Questions and answers on an antibody against ribosomal protein bL27

What is the target? It is bL27, a protein of the bacterial large ribosomal subunit. The binder is an antibody Fv, made of the domains VH and VL. No binding experiment stands behind this text: every structure, and every effect on binding, is a model's prediction.

Target sequence: MAHKKGQGASRNGRDSESKRLGLKVGAGQRVSTGSILVRQRGTKWHPAVNVGRGKDDTLFALVDGIVVMKKTDRTYVSVIPQA

Starting design: VH: QVQLQESGPGLVKPSETLSLTCTVSGGSISSGYYLWGWIRQPPGKGLEWIGSIYSSGFTYYNPSLKSRVTISVDTSKNQFSLKMNSMTAADTAVYYCARPGEGIDDSGIYITQSGFAYWGQGTLVTVSS VL: QSALTQPPSVSGAPGQRVAISCTGSSANIGAFNSVHWYQQLPRTAPKLLIYGSDERPSGVPDRFSGSQSGTSASLVITGLQPEDEADYFCQSLDSSLRAWVFGTGTKVTVL

The predicted pose of the binder on its target:
Amino acid sequence: MAHKKGQGASRNGRDSESKRLGLKVGAGQRVSTGSILVRQRGTKWHPAVNVGRGKDDTLFALVDGIVVMKKTDRTYVSVIPQA
Amino acid sequence: QVQLQESGPGLVKPSETLSLTCTVSGGSISSGYYLWGWIRQPPGKGLEWIGSIYSSGFTYYNPSLKSRVTISVDTSKNQFSLKMNSMTAADTAVYYCARPGEGIDDSGIYITQSGFAYWGQGTLVTVSS
Amino acid sequence: QSALTQPPSVSGAPGQRVAISCTGSSANIGAFNSVHWYQQLPRTAPKLLIYGSDERPSGVPDRFSGSQSGTSASLVITGLQPEDEADYFCQSLDSSLRAWVFGTGTKVTVL
Repeated sequence: MAHKKGQGASRNGRDSESKRLGLKVGAGQRVSTGSILVRQRGTKWHPAVNVGRGKDDTLFALVDGIVVMKKTDRTYVSVIPQA
Repeated sequence: QVQLQESGPGLVKPSETLSLTCTVSGGSISSGYYLWGWIRQPPGKGLEWIGSIYSSGFTYYNPSLKSRVTISVDTSKNQFSLKMNSMTAADTAVYYCARPGEGIDDSGIYITQSGFAYWGQGTLVTVSS
Repeated sequence: QSALTQPPSVSGAPGQRVAISCTGSSANIGAFNSVHWYQQLPRTAPKLLIYGSDERPSGVPDRFSGSQSGTSASLVITGLQPEDEADYFCQSLDSSLRAWVFGTGTKVTVL
């Protein structure tokens, strides 16, 4: 809610937008269809089961379910349906 | 190679329930994590997503239709089905079953595409009178 | 009613370029940046033509291309052929409707 206030931060290239980047959910978190899971530049996180990827590499849930992450040579984000 | 085929009655009376089945061949409903879908198209009009189902039985419905739609799966018969209650003339349409595309990356991890890459031929359902 | 608007029709002579717009909103195209396109020949099922805004499935000729910017997407057909005469639909996820939505459809006519 509260912004980092009063710093008079000017845009520093795309610094204001980069502050919105990152993983938005945790493993085990319940999400809904359309939930944003990751905002990223490039593919630090990779889509796997039931995860869509936009042209800006944003990852989003295709279904309602539970976030599952699996790390191999890269980190994959999946959404698995659960009751 | 996966193929889908819709079957069911082509004529339904107003207020009755539509029941359609999609039979899958050349692949197994139980393999992979697919959202098997139902989509309809009124004659001369656009496409409307009805809902989708996993092989586990979890369903996802278009909220505009959810109150009268049930989608189910029978993995032993390699089929999934659509029931739609309280049919009216506005429900006259070609009904399609479909499956999204997929990929497997070079690490062997299954990747789901969201576009519907495989479609049945469609079956016209007319709601008479 | 559709959340994605397309022109009802476009036309071109063989060999020409046609473009089909798909106008959405911040709740769909703008939110996800992932638009699929389908070609539907007369009396046939839709065929996936473009996925993820600009990717072509195997077997789709490179004269079909897609792009996306902001809340809109575009399908371009270059070198228009008689067999391209069909209906074309865009598709996106919509966060407000919590549903997959299709565009209103565009009939391409080859003159």

How does the starting design sit? Residues are numbered sequentially along each chain. In the model, VH covers one side of the site. Tyr33, Leu35, Tyr54, Phe58 and Tyr60 lie over target Val49, Val63, Asp64 and Pro81, while Asp105 and Asp106 in CDR-H3 form salt bridges with target Arg74. Further along CDR-H3, Thr112 hydrogen-bonds with the backbone of target Ala48 and Asn50. VL covers the other side, with Phe32 against target Gly34, Ile36 and Phe60, Leu93 on target Thr33 and Phe60, and Trp100 on target Leu62. Each variant below is compared with the incumbent, the best design so far.

1. Assuming the variant with VH Tyr54Phe (CDR-H2) and VL Asn33Gly (CDR-L1) were built, would it beat the incumbent at binding the target?
Result: Most likely, yes; the predicted gain is plain, and both edits are carried forward. Tyr54 hydrogen-bonds to target Asn50 and packs on Pro81. Phe54 gives up that bond but packs on Asn50, Val63 and Pro81. Gly33 keeps the backbone bond with target Lys55 and loses Asn33's contacts with Gly54 and Asp56. The wider ring packing may help, but the two edits are not separated.

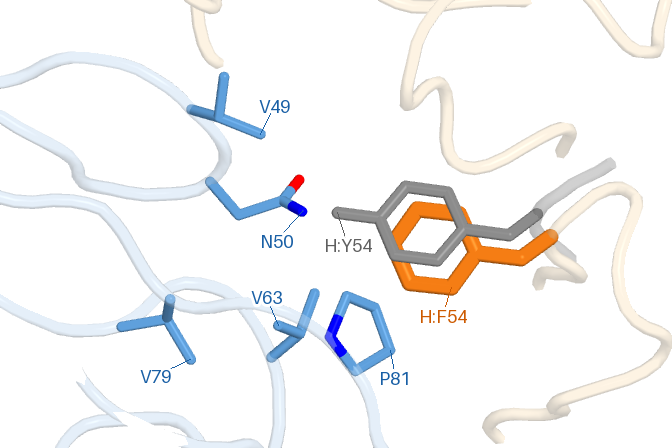
Close-up of VH Tyr54Phe, old side chain gray and new one orange, with target Val49, Asn50, Val63, Val79 and Pro81 in blue. Here and below, any dashes link polar atoms that lie close in one sampled model; the text goes by what most predictions agree on, which may be fewer bonds.

2. With VH Tyr60Trp (CDR-H2), would the binder hold onto the target more firmly?
Result: No, far less firmly, by the model's estimate; the incumbent stays. Tyr60 packs on target Val63 and Asp64 and hydrogen-bonds to the backbone of Asp64. The model finds no dependable pose for Trp60, so its new contacts can't be read. Tryptophan's extra bulk may be hard to fit here.

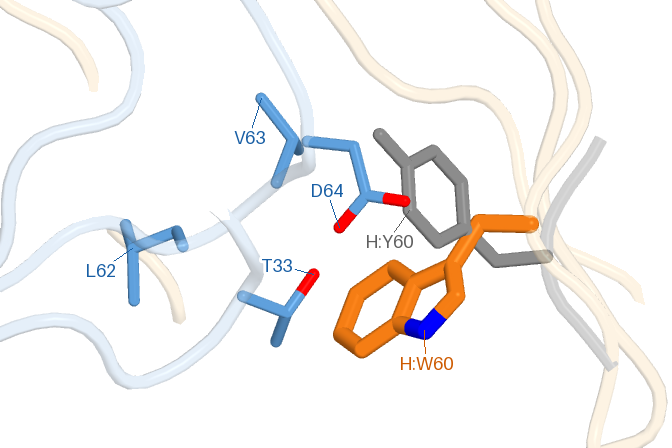
Close-up of VH Tyr60Trp, with target Thr33, Leu62, Val63 and Asp64.

3. Will the target be bound less tightly after VH Ser114Ala (CDR-H3) and VL Arg98Leu (CDR-L3)?
Result: Yes, far less tightly, as predicted; the incumbent stays. Ser114 packs on target Leu62, and Arg98 only grazes Ser32 and Thr33 in the incumbent. The variant's placement is too uncertain to show what replaces them. The contacts explain neither the size of the loss nor which edit causes it.

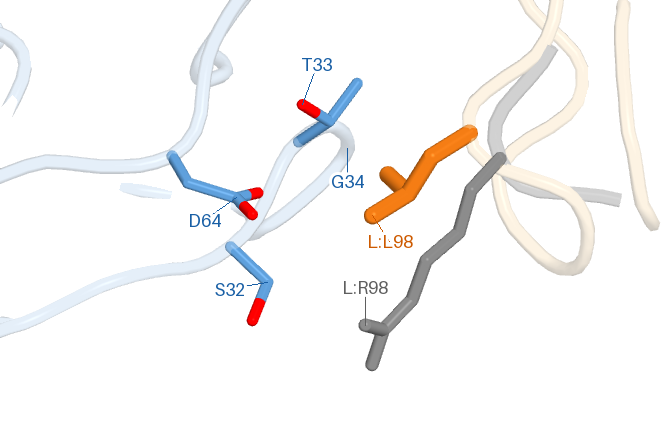
Close-up of VL Arg98Leu, the variant laid onto the earlier design's pose, with target Ser32, Thr33, Gly34 and Asp64.

4. Do VH Phe54Leu (CDR-H2) and VL Leu93Phe (CDR-L3) together weaken binding?
Result: Yes, they are predicted to, and badly; the incumbent stays. Phe54 lies flush with target Asn50, Val63 and Pro81, and Leu93 packs on Thr33 and Phe60. No trustworthy pose emerges for the pair. Leucine lacks the flat aromatic face of phenylalanine, which may matter at position 54, though the VL edit could equally be to blame.

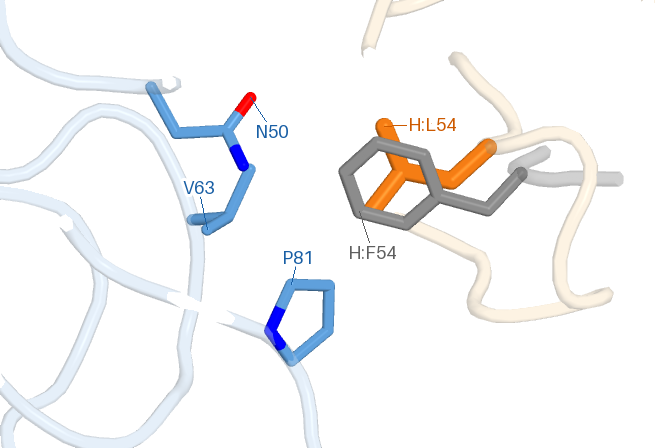
Close-up of VH Phe54Leu, with target Asn50, Val63 and Pro81.

5. Do VH Ile111Ala (CDR-H3) and VL Ser34Leu (CDR-L1) sacrifice binding strength?
Result: Yes, a large share of it is expected to go; the incumbent stays. Ile111 packs on target Ala48. Ser34 packs on Phe60, and its side chain hydrogen-bonds to the backbone of Arg53. The variant's own contacts are unclear. Leucine can't make that hydrogen bond and alanine offers less surface, so either edit could contribute.

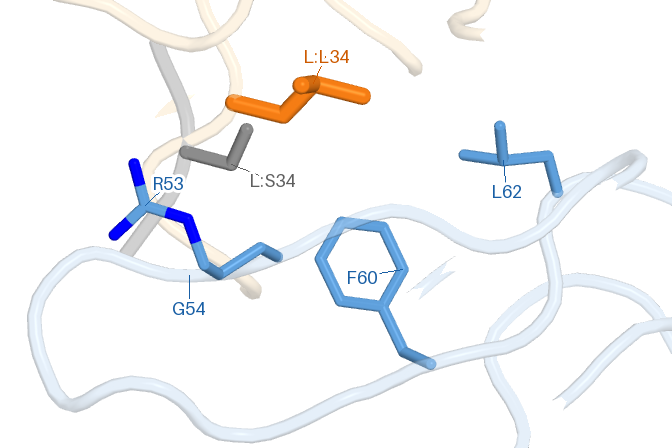
Close-up of VL Ser34Leu, with target Arg53, Gly54, Phe60 and Leu62.

6. Assuming the VH Tyr110Arg variant (CDR-H3) were built, would it beat the incumbent at binding the target?
Result: Most likely, yes, and by a wide margin in the prediction; Arg110 is carried forward. Yet both Tyr110 and Arg110 merely brush target Ala48 and Val49. Elsewhere, VH Ser56 gains packing on Ala83 while VH Phe54 lets go of Val63. This edit stands alone, so the credit is its own, but the contacts don't explain so large a gain.

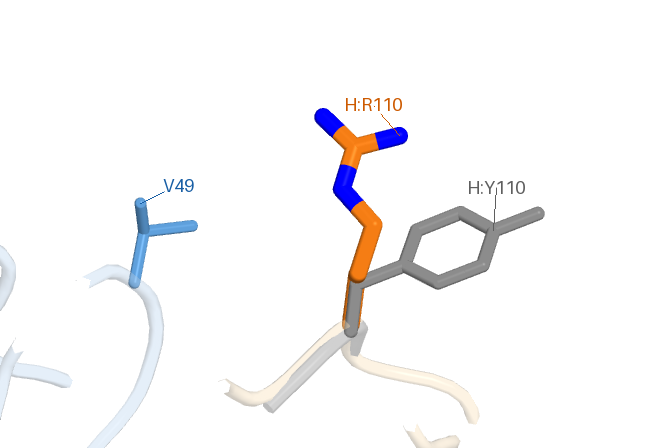
Close-up of VH Tyr110Arg, with target Val49.

7. On this new incumbent, would VH Tyr60Trp let the binder hold onto the target more firmly?
Result: No, the model again expects a far weaker hold; the incumbent stays. This time the pose is readable. Tyr60's packing on target Asp64 and its hydrogen bond to that residue's backbone give way to Trp60 packing on Thr33. VH Tyr33 also leaves Pro81, and VL Gly30 and Phe32 lose backbone hydrogen bonds to Lys55. The bulky ring probably disturbs its surroundings.

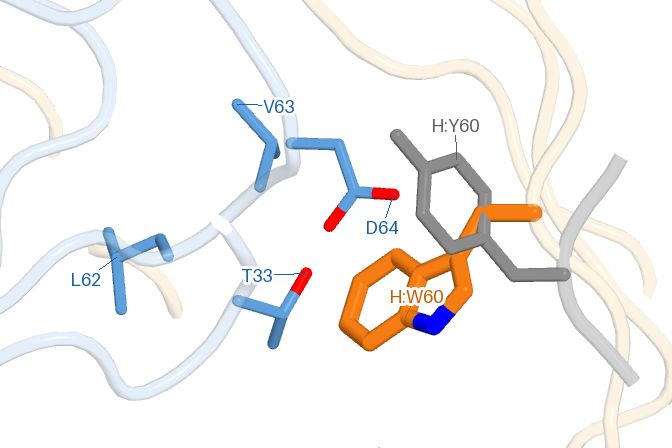
Close-up of VH Tyr60Trp on the later incumbent, with target Thr33, Leu62, Val63 and Asp64.

8. Will the target be bound less tightly after VH Tyr60Ser (CDR-H2) and VL Gly52Glu (CDR-L2)?
Result: No, more tightly, in a plain predicted improvement; both edits are carried forward. Ser60 makes no lasting contact, so Tyr60's bonds to target Asp64 are gone. Glu52, where glycine only skims Arg53, now packs on that arginine, forms a salt bridge with it and hydrogen-bonds to its backbone. The opposite charges probably help, though the edits were only tried together.

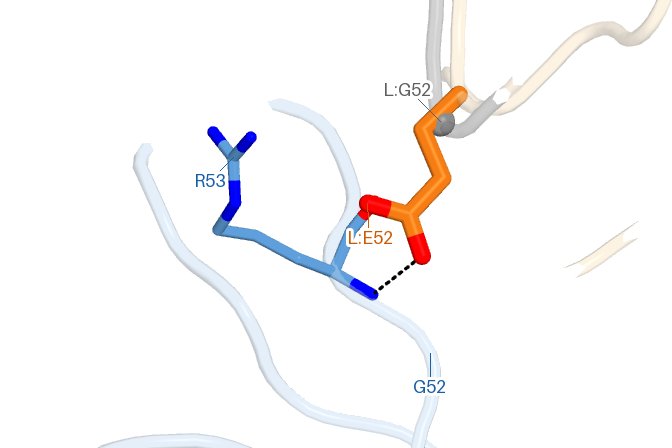
Close-up of VL Gly52Glu, with target Gly52 and Arg53.

9. Do VL Phe32Asp (CDR-L1) and VL Glu52Gly (CDR-L2) together weaken binding?
Result: Yes, severely, by prediction; the incumbent stays. Phe32 nestles against target Gly34, Ile36 and Phe60, and Glu52 holds Arg53. The model can't place the variant reliably. A charged aspartate is a poor match for Ile36 and Phe60, and glycine has no side chain to pair with Arg53. Their shares of the loss are unknown.

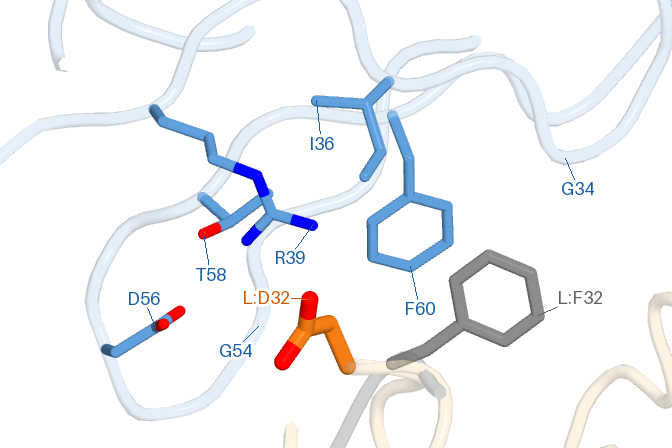
Close-up of VL Phe32Asp, with target Gly34, Ile36, Arg39, Gly54, Asp56, Thr58 and Phe60.

10. Does VH Thr112Pro (CDR-H3) sacrifice binding strength?
Result: Yes, a great deal of strength is predicted to be lost; the incumbent stays. Thr112 shares a backbone hydrogen bond with target Ala48, reaches the backbone of Asn50 with its side chain, and packs on Leu62. The variant has no pose worth reading. Proline has neither a backbone N–H nor a hydroxyl, so this hydrogen bonding probably suffers.

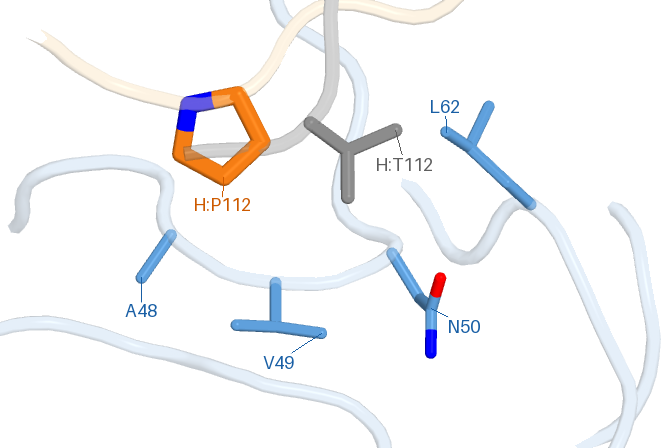
Close-up of VH Thr112Pro, with target Ala48, Val49, Asn50 and Leu62.

11. Assuming the VH Ile111Thr variant (CDR-H3) were built, would it beat the incumbent at binding the target?
Result: Probably not; the two are predicted to be about even, so the incumbent stays. Ile111 packs on target Ala48, while Thr111 lightly touches Pro47 and Ala48. VH Phe58 picks up packing on Gln82. Threonine is branched close to the backbone, as isoleucine is, which may be why it is tolerated.

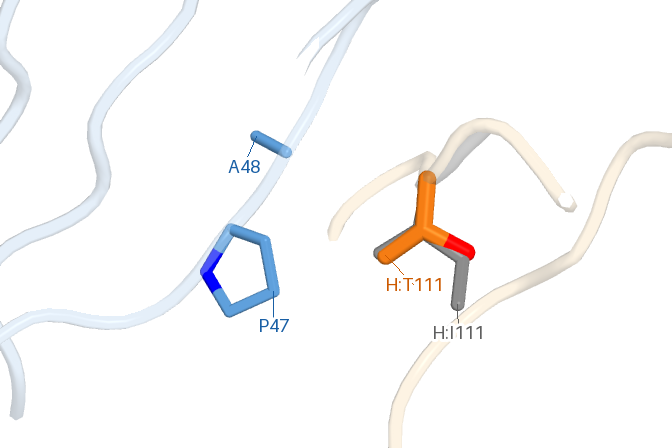
Close-up of VH Ile111Thr, with target Pro47 and Ala48.

12. With VH Ile109Leu and VH Ser114Asp (both CDR-H3), would the binder hold onto the target more firmly?
Result: No, much less firmly, according to the model; the incumbent stays. Ile109 packs on target Tyr76 and Ser114 on Leu62. What the new residues touch can't be told from so uncertain a model. A charged aspartate suits greasy Leu62 poorly, which may count against it, but the leucine edit is not cleared.

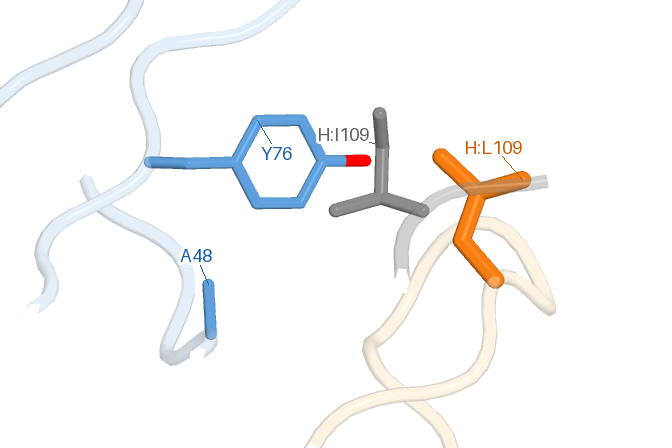
Close-up of VH Ile109Leu, the variant laid onto the earlier design's pose, with target Ala48 and Tyr76.

13. Will the target be bound less tightly after VH Leu35Phe (CDR-H1) and VL Ser34Asn (CDR-L1)?
Result: Yes, far less tightly, in the prediction; the incumbent stays. Phe35 keeps target Val63 but trades Pro81 for Leu62. Asn34 still packs on Phe60 and adds a hydrogen bond to the backbone of Arg53. Around them, VH Tyr33 leaves Pro81, VH Ser56 leaves Ala83, and VL Phe32 loses its backbone bond with Lys55. Both new side chains are larger, which may force these shifts.

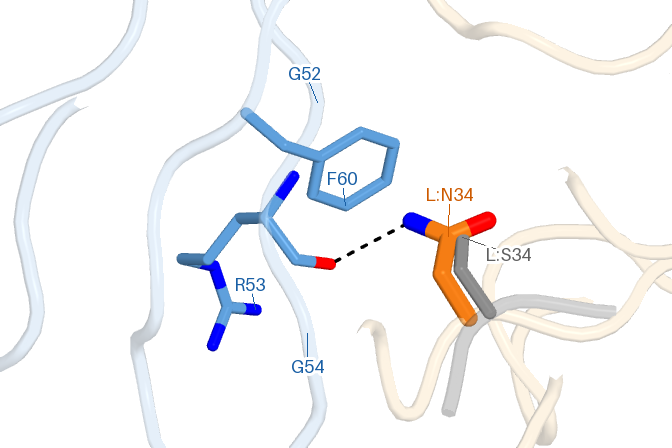
Close-up of VL Ser34Asn, with target Gly52, Arg53, Gly54 and Phe60.

14. Does VL Ser34Glu (CDR-L1) weaken binding?
Result: Yes, the model expects a large loss; the incumbent stays. Glu34 still packs on target Phe60, as Ser34 does. Nearby, however, VL Glu52 loses its packing on Arg53 and its hydrogen bond to that residue's backbone, and VH Tyr33 leaves Pro81. The likeliest reason is size: glutamate takes more room than serine.

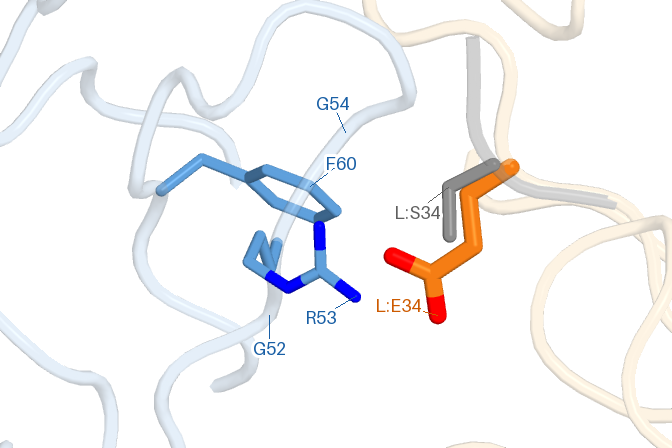
Close-up of VL Ser34Glu, with target Gly52, Arg53, Gly54 and Phe60.

15. Does VH Ile111Leu (CDR-H3) sacrifice binding strength?
Result: Yes, much of it, by prediction; the incumbent stays. Leu111 swaps target Ala48 for Tyr76. VH Tyr33 and Leu35 leave Pro81 and VH Ser56 leaves Ala83, while VH Phe58 gains Val63 and Pro81. Leucine is greasy too, but it branches farther from the backbone than isoleucine, which may explain the shift.

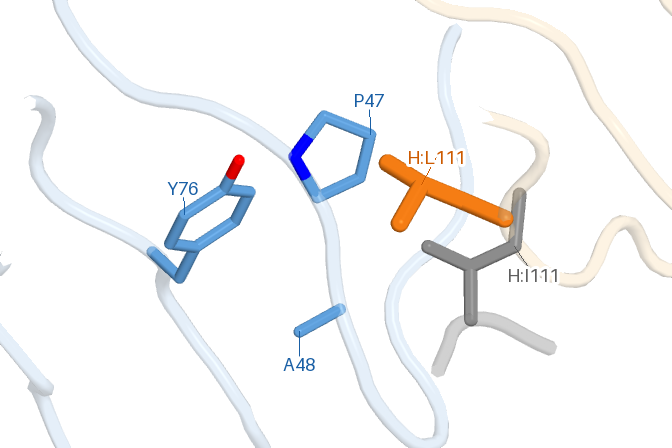
Close-up of VH Ile111Leu, with target Pro47, Ala48 and Tyr76.

16. Assuming the variant with VH Phe54Gly (CDR-H2) and VL Glu52Arg (CDR-L2) were built, would it beat the incumbent at binding the target?
Result: Probably not; it is predicted to fall far short, and the incumbent stays. Gly54 drops Phe54's packing on target Pro81. Arg52 still packs on Arg53 and hydrogen-bonds to the backbone of Gly54, but the salt bridge is replaced by like charge near Arg53 and Lys55. Repulsion and lost packing may both contribute.

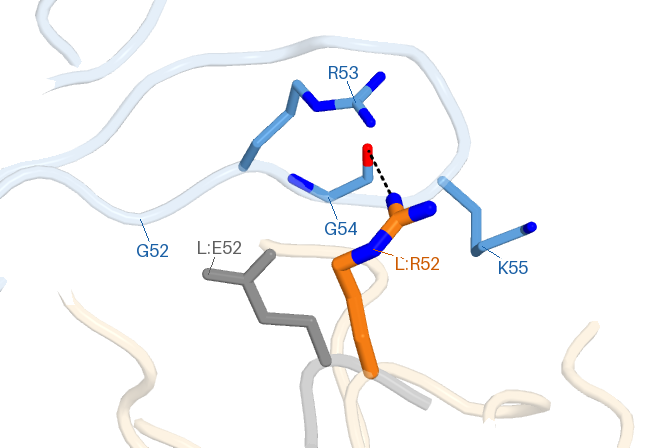
Close-up of VL Glu52Arg, with target Gly52, Arg53, Gly54 and Lys55.

17. With VH Asp105Phe (CDR-H3) and VL Glu55Asn (CDR-L2), would the binder hold onto the target more firmly?
Result: No, less firmly, a plain predicted loss; the incumbent stays. Phe105 still packs on target Tyr76 but gives up Asp105's hydrogen bond there and its salt bridge with Arg74. Asn55 barely meets Arg53, where Glu55 forms a salt bridge. Each edit removes a negative charge facing an arginine, the probable cause of the loss.

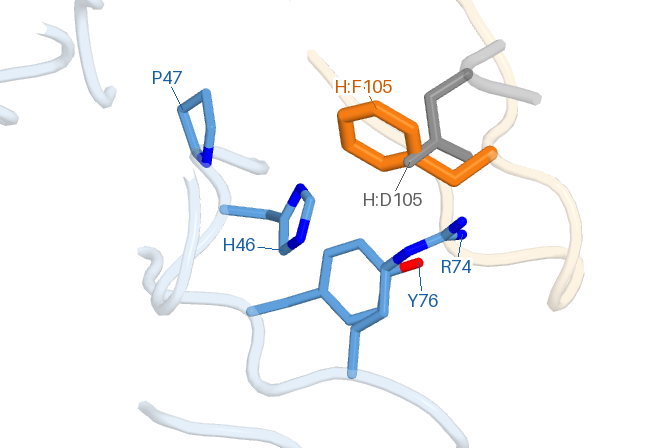
Close-up of VH Asp105Phe, with target His46, Pro47, Arg74 and Tyr76.

Which design is best overall? It is the incumbent reached with VH Tyr60Ser and VL Gly52Glu, which also carries VH Tyr54Phe, VH Tyr110Arg and VL Asn33Gly. It is predicted to bind far better than the starting design.

Best design: VH: QVQLQESGPGLVKPSETLSLTCTVSGGSISSGYYLWGWIRQPPGKGLEWIGSIFSSGFTSYNPSLKSRVTISVDTSKNQFSLKMNSMTAADTAVYYCARPGEGIDDSGIRITQSGFAYWGQGTLVTVSS VL: QSALTQPPSVSGAPGQRVAISCTGSSANIGAFGSVHWYQQLPRTAPKLLIYESDERPSGVPDRFSGSQSGTSASLVITGLQPEDEADYFCQSLDSSLRAWVFGTGTKVTVL

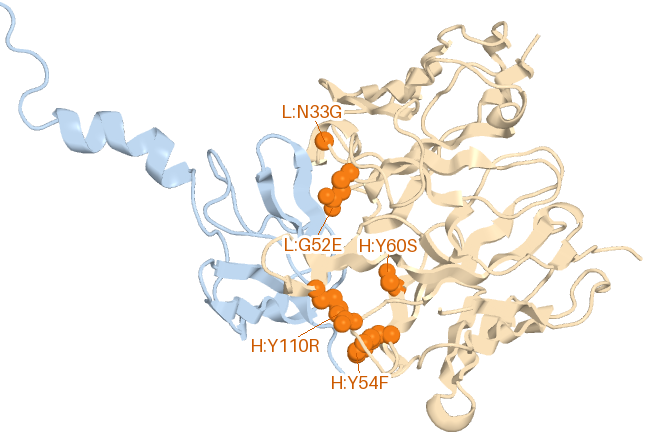
The whole final complex, target pale blue and binder pale orange, with the side chains that differ from the start as orange spheres.

What does this target want from a binder? The predictions favor acids facing its arginines: VH Asp105 and Asp106 toward Arg74, VL Glu52 and Glu55 toward Arg53. They favor aromatic or greasy side chains on its greasy patches, with VH Phe54 on Pro81, VL Phe32 by Ile36 and Phe60, and VL Trp100 on Leu62. Support for Glu52, Phe54 and Phe32 comes only from paired edits, and Asp106 and Trp100 are never varied.

VH position 111 accepts isoleucine or threonine but not leucine, and alanine fails in a pair. VL position 34 seems to need small serine: glutamate fails alone, and leucine and asparagine fail in pairs. VH Thr112 should stay clear of proline. At VH position 60, tryptophan fails twice, while serine appears in a winning pair. VH Arg110 is the clearest single gain, though its contacts don't say why. Best avoided, then, are extra bulk in tight spots, positive charge beside Arg53, and the loss of acids that face arginines.